# Shaping an antibody interface against a decapod chitin-binding protein

The target was a chitin-binding type-2 domain-containing protein from Decapoda, with this sequence: MKWSIVLVAVSLAVASGQTGKQCAADISAKCPPPGIGTEPVFFEVPEHCSQYCECSNGIAWLFVCARGTLWDTWIEECIADYLVDCGSRPNP

The starting binder was an antibody Fv: VH: QVQLVQSGAEVKKPGASVKVSCKGSGYTFTDYFMHWVRQAPGQRLEWIGEIRPSRGKAKYNQKFKGRVTLTVDISASTAYMELSSLRSEDTAVYYCARFDVDLDSGFRVDIWGQGTLVTVSS VL: DVVMTQSPLSLPVTPGEPASISCRSSQSLPPSKASYRLNWYLQKPGQSPQLLIYGASNRFSGVPDRFSGSGSGTDFTLKISRVEAEDVGVYYCMQLGKQPATFGQGTKVEIK

The site lay on target residues Glu39 to Phe42, Asp72, Trp74 to Glu77 and Asp81 to Cys86, along with Val6, a surface that mixed acidic and hydrophobic side chains. Antibody residues are marked VH or VL and numbered sequentially along each chain. All structures and outcomes came from computation, and none was measured in an experiment.

Each design was built on the current lead, initially the starting antibody, and compared with it.

## The CDR loops of VH and VL

Design 1 put phenylalanine in place of both VH Gly106 in CDR-H3 and VL Ala101 in CDR-L3, and was predicted to destabilize the complex. Neither it nor the starting antibody could be placed reliably on the target, so contacts could not explain the loss. Large rings at such small positions may have crowded the loops.

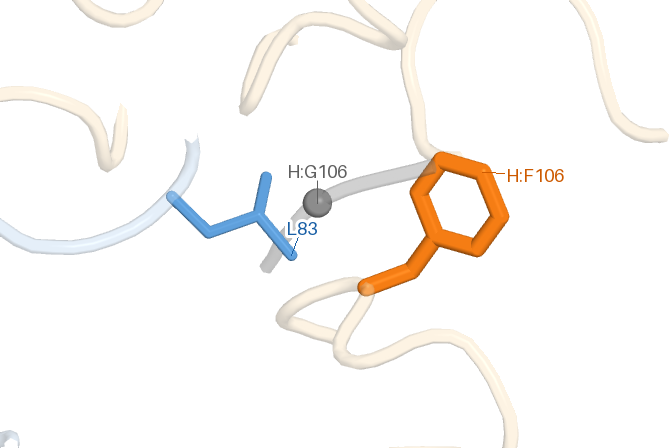
Phenylalanine (orange) in place of VH Gly106 (gray), with target Leu83 (blue). Each close-up shows one of several predicted models, with close polar atoms joined by dashes; the discussion ignores those that don't recur across predictions.

Design 2, with methionine in place of VL Arg37 in CDR-L1 and valine in place of VL Gln99 in CDR-L3, was expected to be a weaker binder. Its binding geometry was uncertain. Giving up a positive charge could be costly against an acidic site, although the valine may also have contributed.

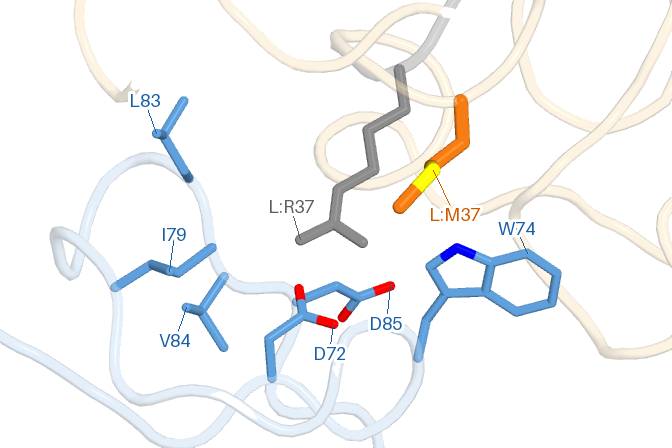
Methionine in place of VL Arg37, with target residues including Asp72, Trp74 and Leu83.

Design 3 combined asparagine in place of VH Phe33, arginine in place of VH Gly56, isoleucine in place of VH Leu103 and tyrosine in place of VL Leu96. The set was predicted to impair binding. It altered all three VH loops and CDR-L3, and without a dependable model of the complex, no single substitution could be blamed.

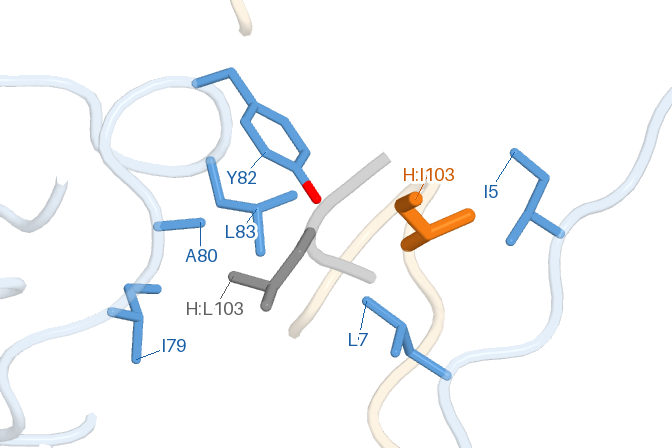
Isoleucine in place of VH Leu103, with target residues including Ile5, Tyr82 and Leu83.

In design 4, lysine in place of VL Pro30 in CDR-L1 and valine in place of VL Leu96 were together predicted to be neutral. An added charge and a shorter hydrophobic side chain left the antibody's placement unresolved, and neither was kept.

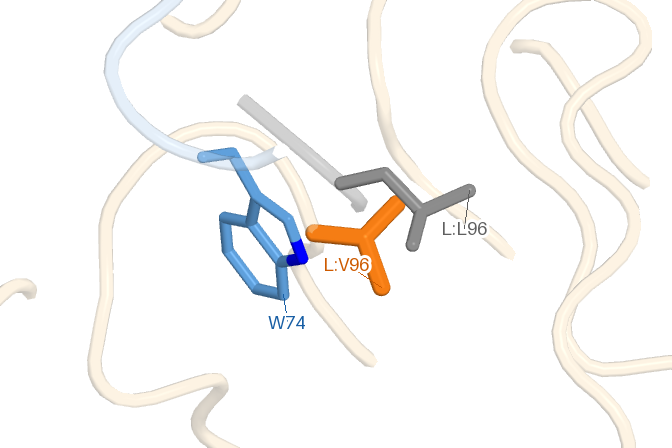
Valine in place of VL Leu96, with target Trp74.

Histidine in place of VH Arg52 in CDR-H2 and methionine in place of VH Gly106 made design 5, which was predicted to be deleterious. No contacts could be assigned. The loss of arginine's charge or of glycine's flexibility might have been responsible.

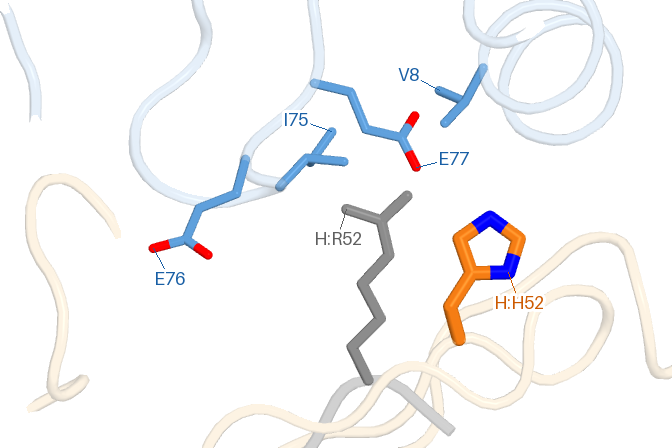
Histidine in place of VH Arg52, with target Val8, Ile75, Glu76 and Glu77.

Design 6 carried aspartate in place of VH Lys59 in CDR-H2 and tyrosine in place of VL Gln99, and was predicted to impair binding. Its orientation was also unclear. Reversing a positive charge may have brought repulsion from the acidic target, but that effect was not separated from the tyrosine's.

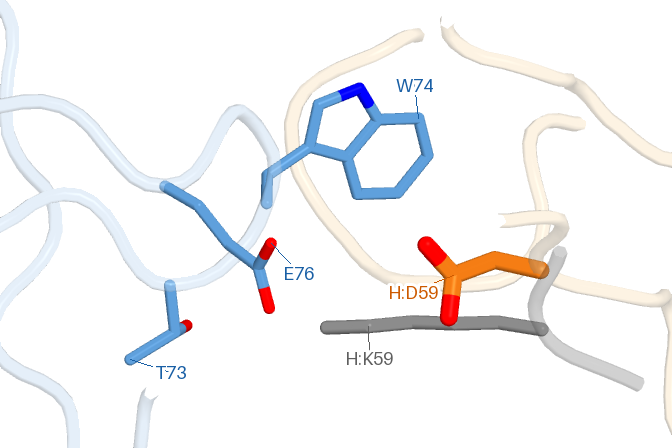
Aspartate in place of VH Lys59, with target Thr73, Trp74 and Glu76.

With alanine in place of VL Arg37 and aspartate in place of VL Gly97 in CDR-L3, design 7 was expected to be a weaker binder. The model offered no trustworthy contacts, but both substitutions made VL more negative, plausibly a poor match for a surface rich in carboxylates. The starting antibody remained the current lead.

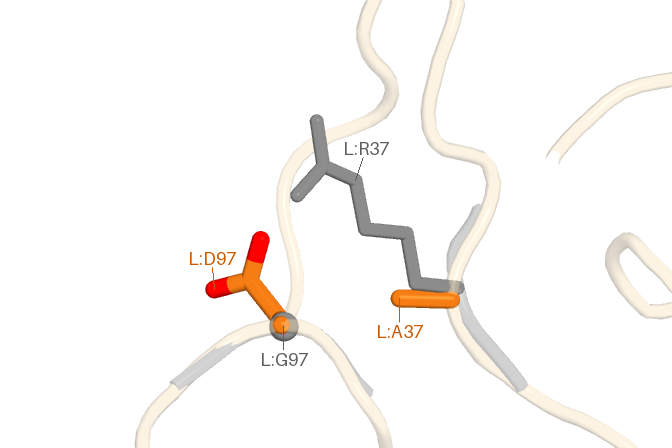
Alanine in place of VL Arg37 and aspartate in place of VL Gly97, with the earlier binder overlaid on the new pose and no target residue near enough to draw.

## CDR-L3 and the VH loops

Design 8 had only methionine in place of VL Leu96 and was predicted to leave binding about the same. The flexible, nonpolar methionine rested against target Trp74, whereas the leucine's contacts had been undefined. That contact brought no clear advantage, and leucine stayed.

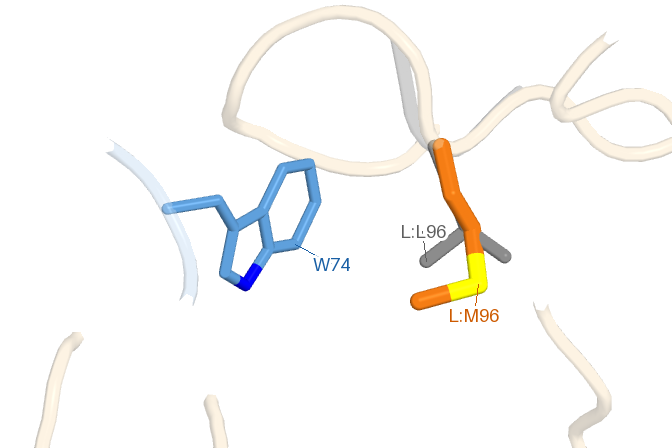
Methionine in place of VL Leu96, with target Trp74.

Design 9 put serine in place of VH Arg52, glycine in place of VH Arg55, leucine in place of VH Lys57 and aspartate in place of VH Gly106. It was predicted to destabilize the complex. CDR-H2 lost three positive charges while CDR-H3 gained a negative one, so poorer charge matching was a possible cause, though no reliable structure supported it.

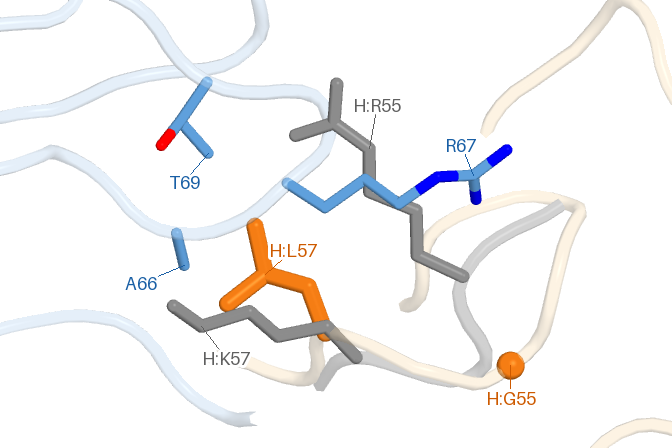
Leucine in place of VH Lys57 and glycine in place of VH Arg55, with target Ala66, Arg67 and Thr69 and the earlier binder overlaid on the new pose.

Design 10 brought together tryptophan in place of VH Phe33, tyrosine in place of VH Glu50, histidine in place of VL Pro30 and valine in place of VL Gln99. The combination was predicted to be neutral and was not carried forward. Despite larger aromatic side chains in CDR-H1 and CDR-H2, the binding mode stayed uncertain, and gains could have masked losses.

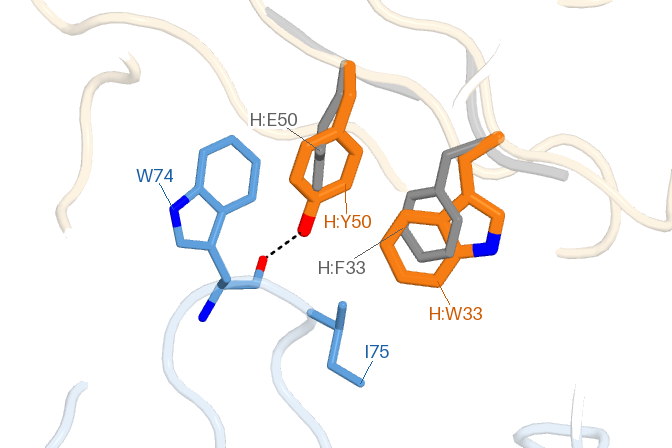
Tyrosine in place of VH Glu50 and tryptophan in place of VH Phe33, with target Trp74 and Ile75 and the earlier binder overlaid on the new pose.

Design 11 had only lysine in place of VL Gly97 and was predicted to improve binding. The antibody now took a defined position, with the lysine forming a salt bridge to target Asp85. Glycine has no side chain to offer a carboxylate, so the long, positive lysine probably helped anchor CDR-L3. That reading also fitted design 7, which had included a negative charge here. Design 11 became the current lead.

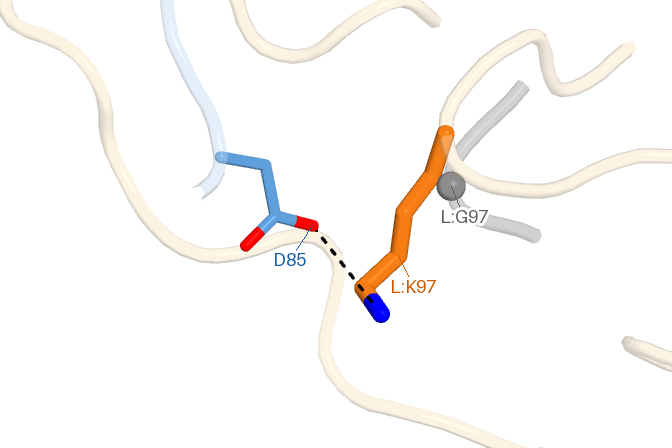
Lysine in place of VL Gly97, with target Asp85.

Alanine in place of the neighboring VL Leu96, in design 12, was predicted to be strongly deleterious and was dropped. In the current lead the leucine lay against target Trp74; with alanine, the complex could no longer be modelled with confidence. A methyl group was probably too small to cover the indole ring. In the starting antibody, methionine had been tolerated here, as had valine with a second substitution, while tyrosine had been part of an unfavorable set. Together these suggested a preference for a medium-sized nonpolar side chain.

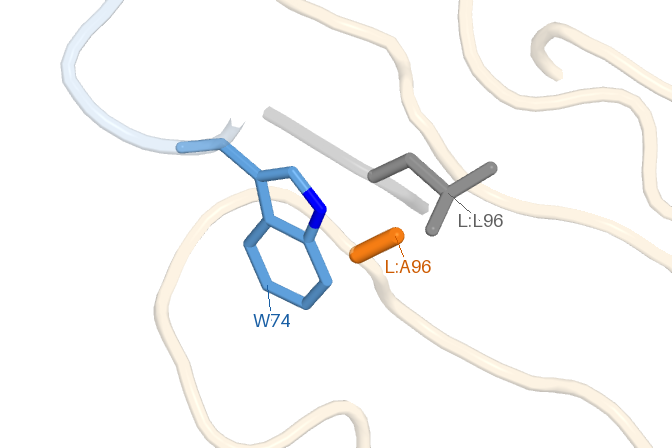
Alanine in place of VL Leu96, with target Trp74.

Design 13 put leucine in place of VH Asp100 in CDR-H3, with no appreciable change in predicted binding. The aspartate had only grazed target Trp3, and the leucine made no persistent contact. The position seemed to contribute little to the interface, and aspartate was retained.

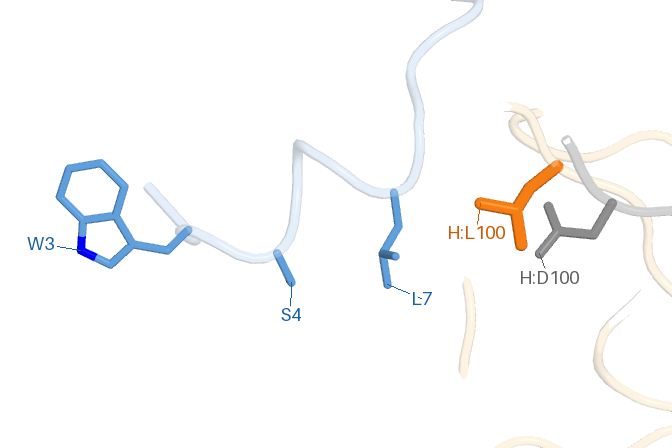
Leucine in place of VH Asp100, with target Trp3, Ser4 and Leu7.

## The loops around target Pro40, Trp74 and Tyr82

Design 14 paired tyrosine in place of VH Arg55 in CDR-H2 with valine in place of VL Ala34 in CDR-L1, and was expected to be a stronger binder. The arginine had leaned on target Phe42 and formed a salt bridge with target Glu77. The tyrosine gave up both and settled against target Pro40, whose ring is a good partner for an aromatic face. The valine, like the alanine before it, touched target Tyr82, but had more nonpolar surface to offer. Either change in packing might have outweighed the lost salt bridge. Both substitutions entered the current lead.

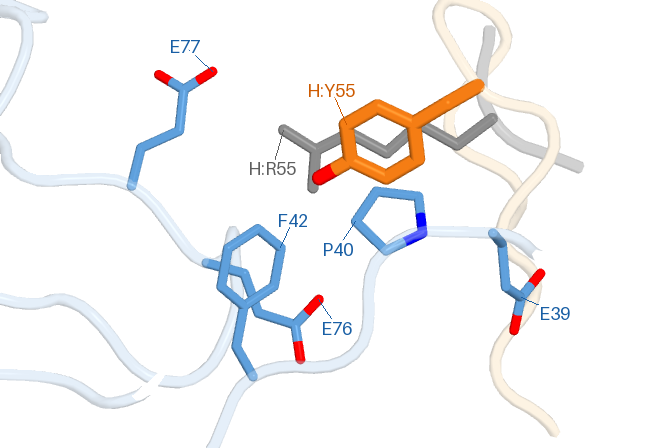
Tyrosine in place of VH Arg55, with target residues including Pro40, Phe42 and Glu77.

In design 15, glycine in place of VH Ser105 in CDR-H3 and lysine in place of VL Gln99 were predicted to stabilize the complex. Neither serine nor glycine made a lasting contact with the target. The lysine kept the glutamine's packing against target Trp74 and added a hydrogen bond to that residue's backbone. Meanwhile VH Lys59 lost its own hydrogen bond to the same backbone, and VL Ala101 no longer lay against the tryptophan. Lysine's long aliphatic stem and hydrogen-donating tip may have suited this spot, though the glycine could have helped by relaxing CDR-H3. This design became the current lead.

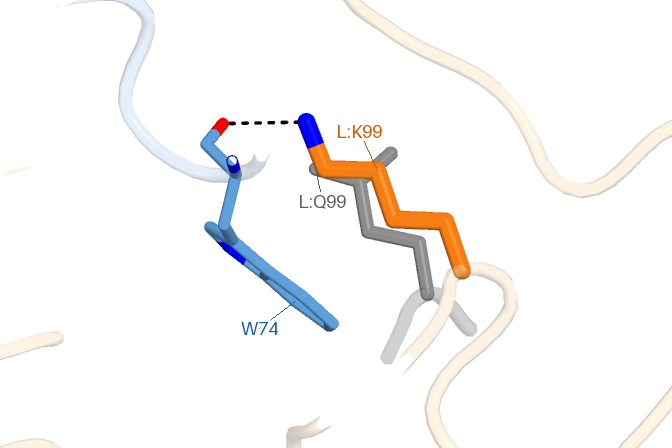
Lysine in place of VL Gln99, with target Trp74.

Design 16, with isoleucine in place of VL Pro31 in CDR-L1, was predicted to be beneficial and took over as the current lead. The contacts did not explain why. Neither residue engaged the target consistently, and the only new feature was VH Arg108 approaching target Lys2, a normally unfavorable pairing of like charges. Removing proline may have freed the loop's backbone.

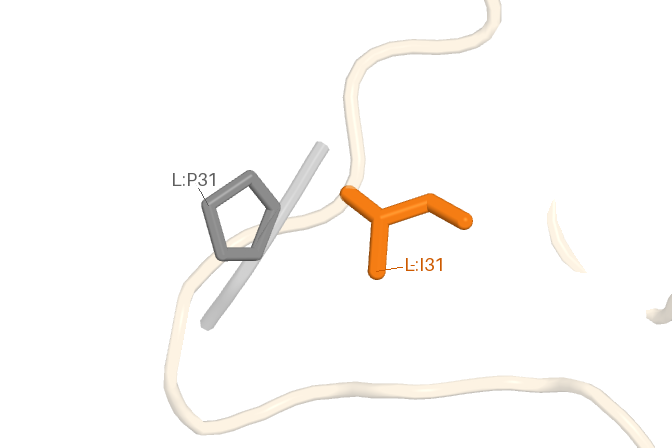
Isoleucine in place of VL Pro31, with no target residue near enough to draw.

Design 17 put methionine in place of VH Leu103 in CDR-H3 and, in CDR-L1, serine in place of VL Pro30 and glycine in place of both VL Lys33 and VL Ser35. It was predicted to improve binding, and all four substitutions were kept. The methionine preserved the leucine's backbone hydrogen bond to target Tyr82 but lost its packing against target Ile5. VL Ser30 brushed target Asp85, and VL Gly33 made a backbone-to-backbone hydrogen bond with target Val84, where their predecessors had made no stable contact. VL Gly35 gave up the serine's faint contact with target Tyr82 and Leu83.

Unchanged neighbors also joined in: VL Ile31 now nestled against target Leu83, and VL Ser32 hydrogen-bonded to the backbone of target Val84 and Cys86. A more flexible CDR-L1 seemed able to lie along this stretch, although no substitution could be credited individually.

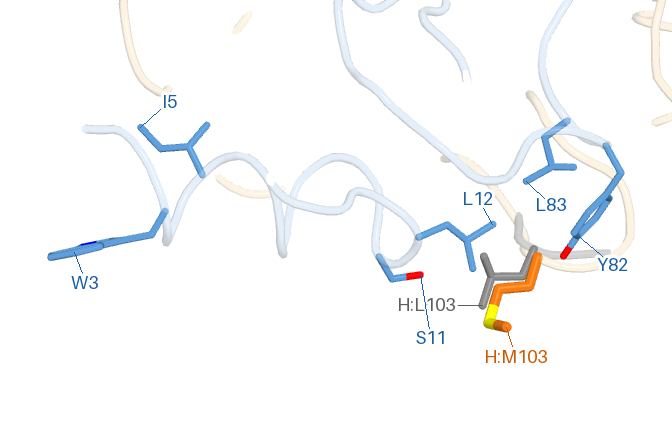
Methionine in place of VH Leu103, with target residues including Ile5, Tyr82 and Leu83.

## The interface as a whole

Design 17 was the best overall, with a confidently modelled interface, and was expected to be a far stronger binder than the starting antibody. Its sequence was: VH: QVQLVQSGAEVKKPGASVKVSCKGSGYTFTDYFMHWVRQAPGQRLEWIGEIRPSYGKAKYNQKFKGRVTLTVDISASTAYMELSSLRSEDTAVYYCARFDVDMDGGFRVDIWGQGTLVTVSS VL: DVVMTQSPLSLPVTPGEPASISCRSSQSLSISGVGYRLNWYLQKPGQSPQLLIYGASNRFSGVPDRFSGSGSGTDFTLKISRVEAEDVGVYYCMQLKKKPATFGQGTKVEIK

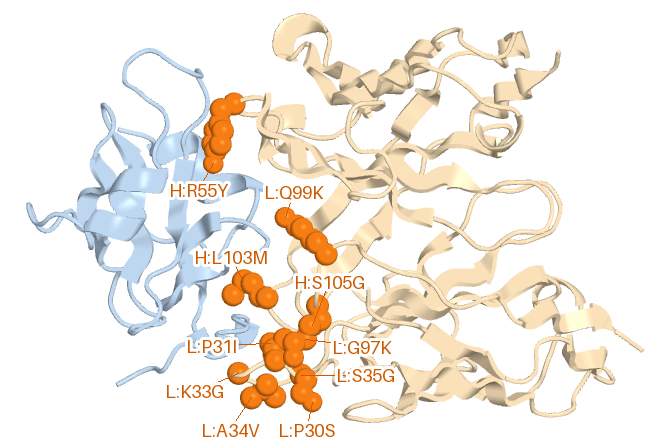
The final complex, with the target in pale blue, the antibody in pale orange and side chains that differ from the start as orange spheres.

The predictions favored a hydrophobic center around target Trp74 and Ile75. VL Leu96, VL Lys99 and VH Phe107 lay against the tryptophan, which also hydrogen-bonded with VH Glu50, while the rings of VH Phe33, Phe99 and Phe107 covered the isoleucine.

Around that center, they favored positive side chains facing the target's acids. VL Lys97 paired with target Asp85, the only salt bridge supported by a substitution made alone. VL Arg37 paired with target Asp72, VH Arg52 with target Glu77, and VH Lys57 and Lys59 with target Glu76. Charge was not needed everywhere, since the preferred designs set aromatic VH Tyr55 against target Pro40. Along target Tyr82 to Cys86, the favored CDR-L1 had shed its prolines and combined nonpolar VL Ile31 and Val34 with small VL Ser32 and Gly33, which bonded to the target's backbone.

The clearest thing to avoid was shrinking VL Leu96 to alanine. Less certainly, because these changes always came with others, the predictions disfavored removing the positive charge of VL Arg37 or of VH Arg52, Lys57 or Lys59, adding aspartates to the binding loops, and replacing VH Gly106 with a larger residue.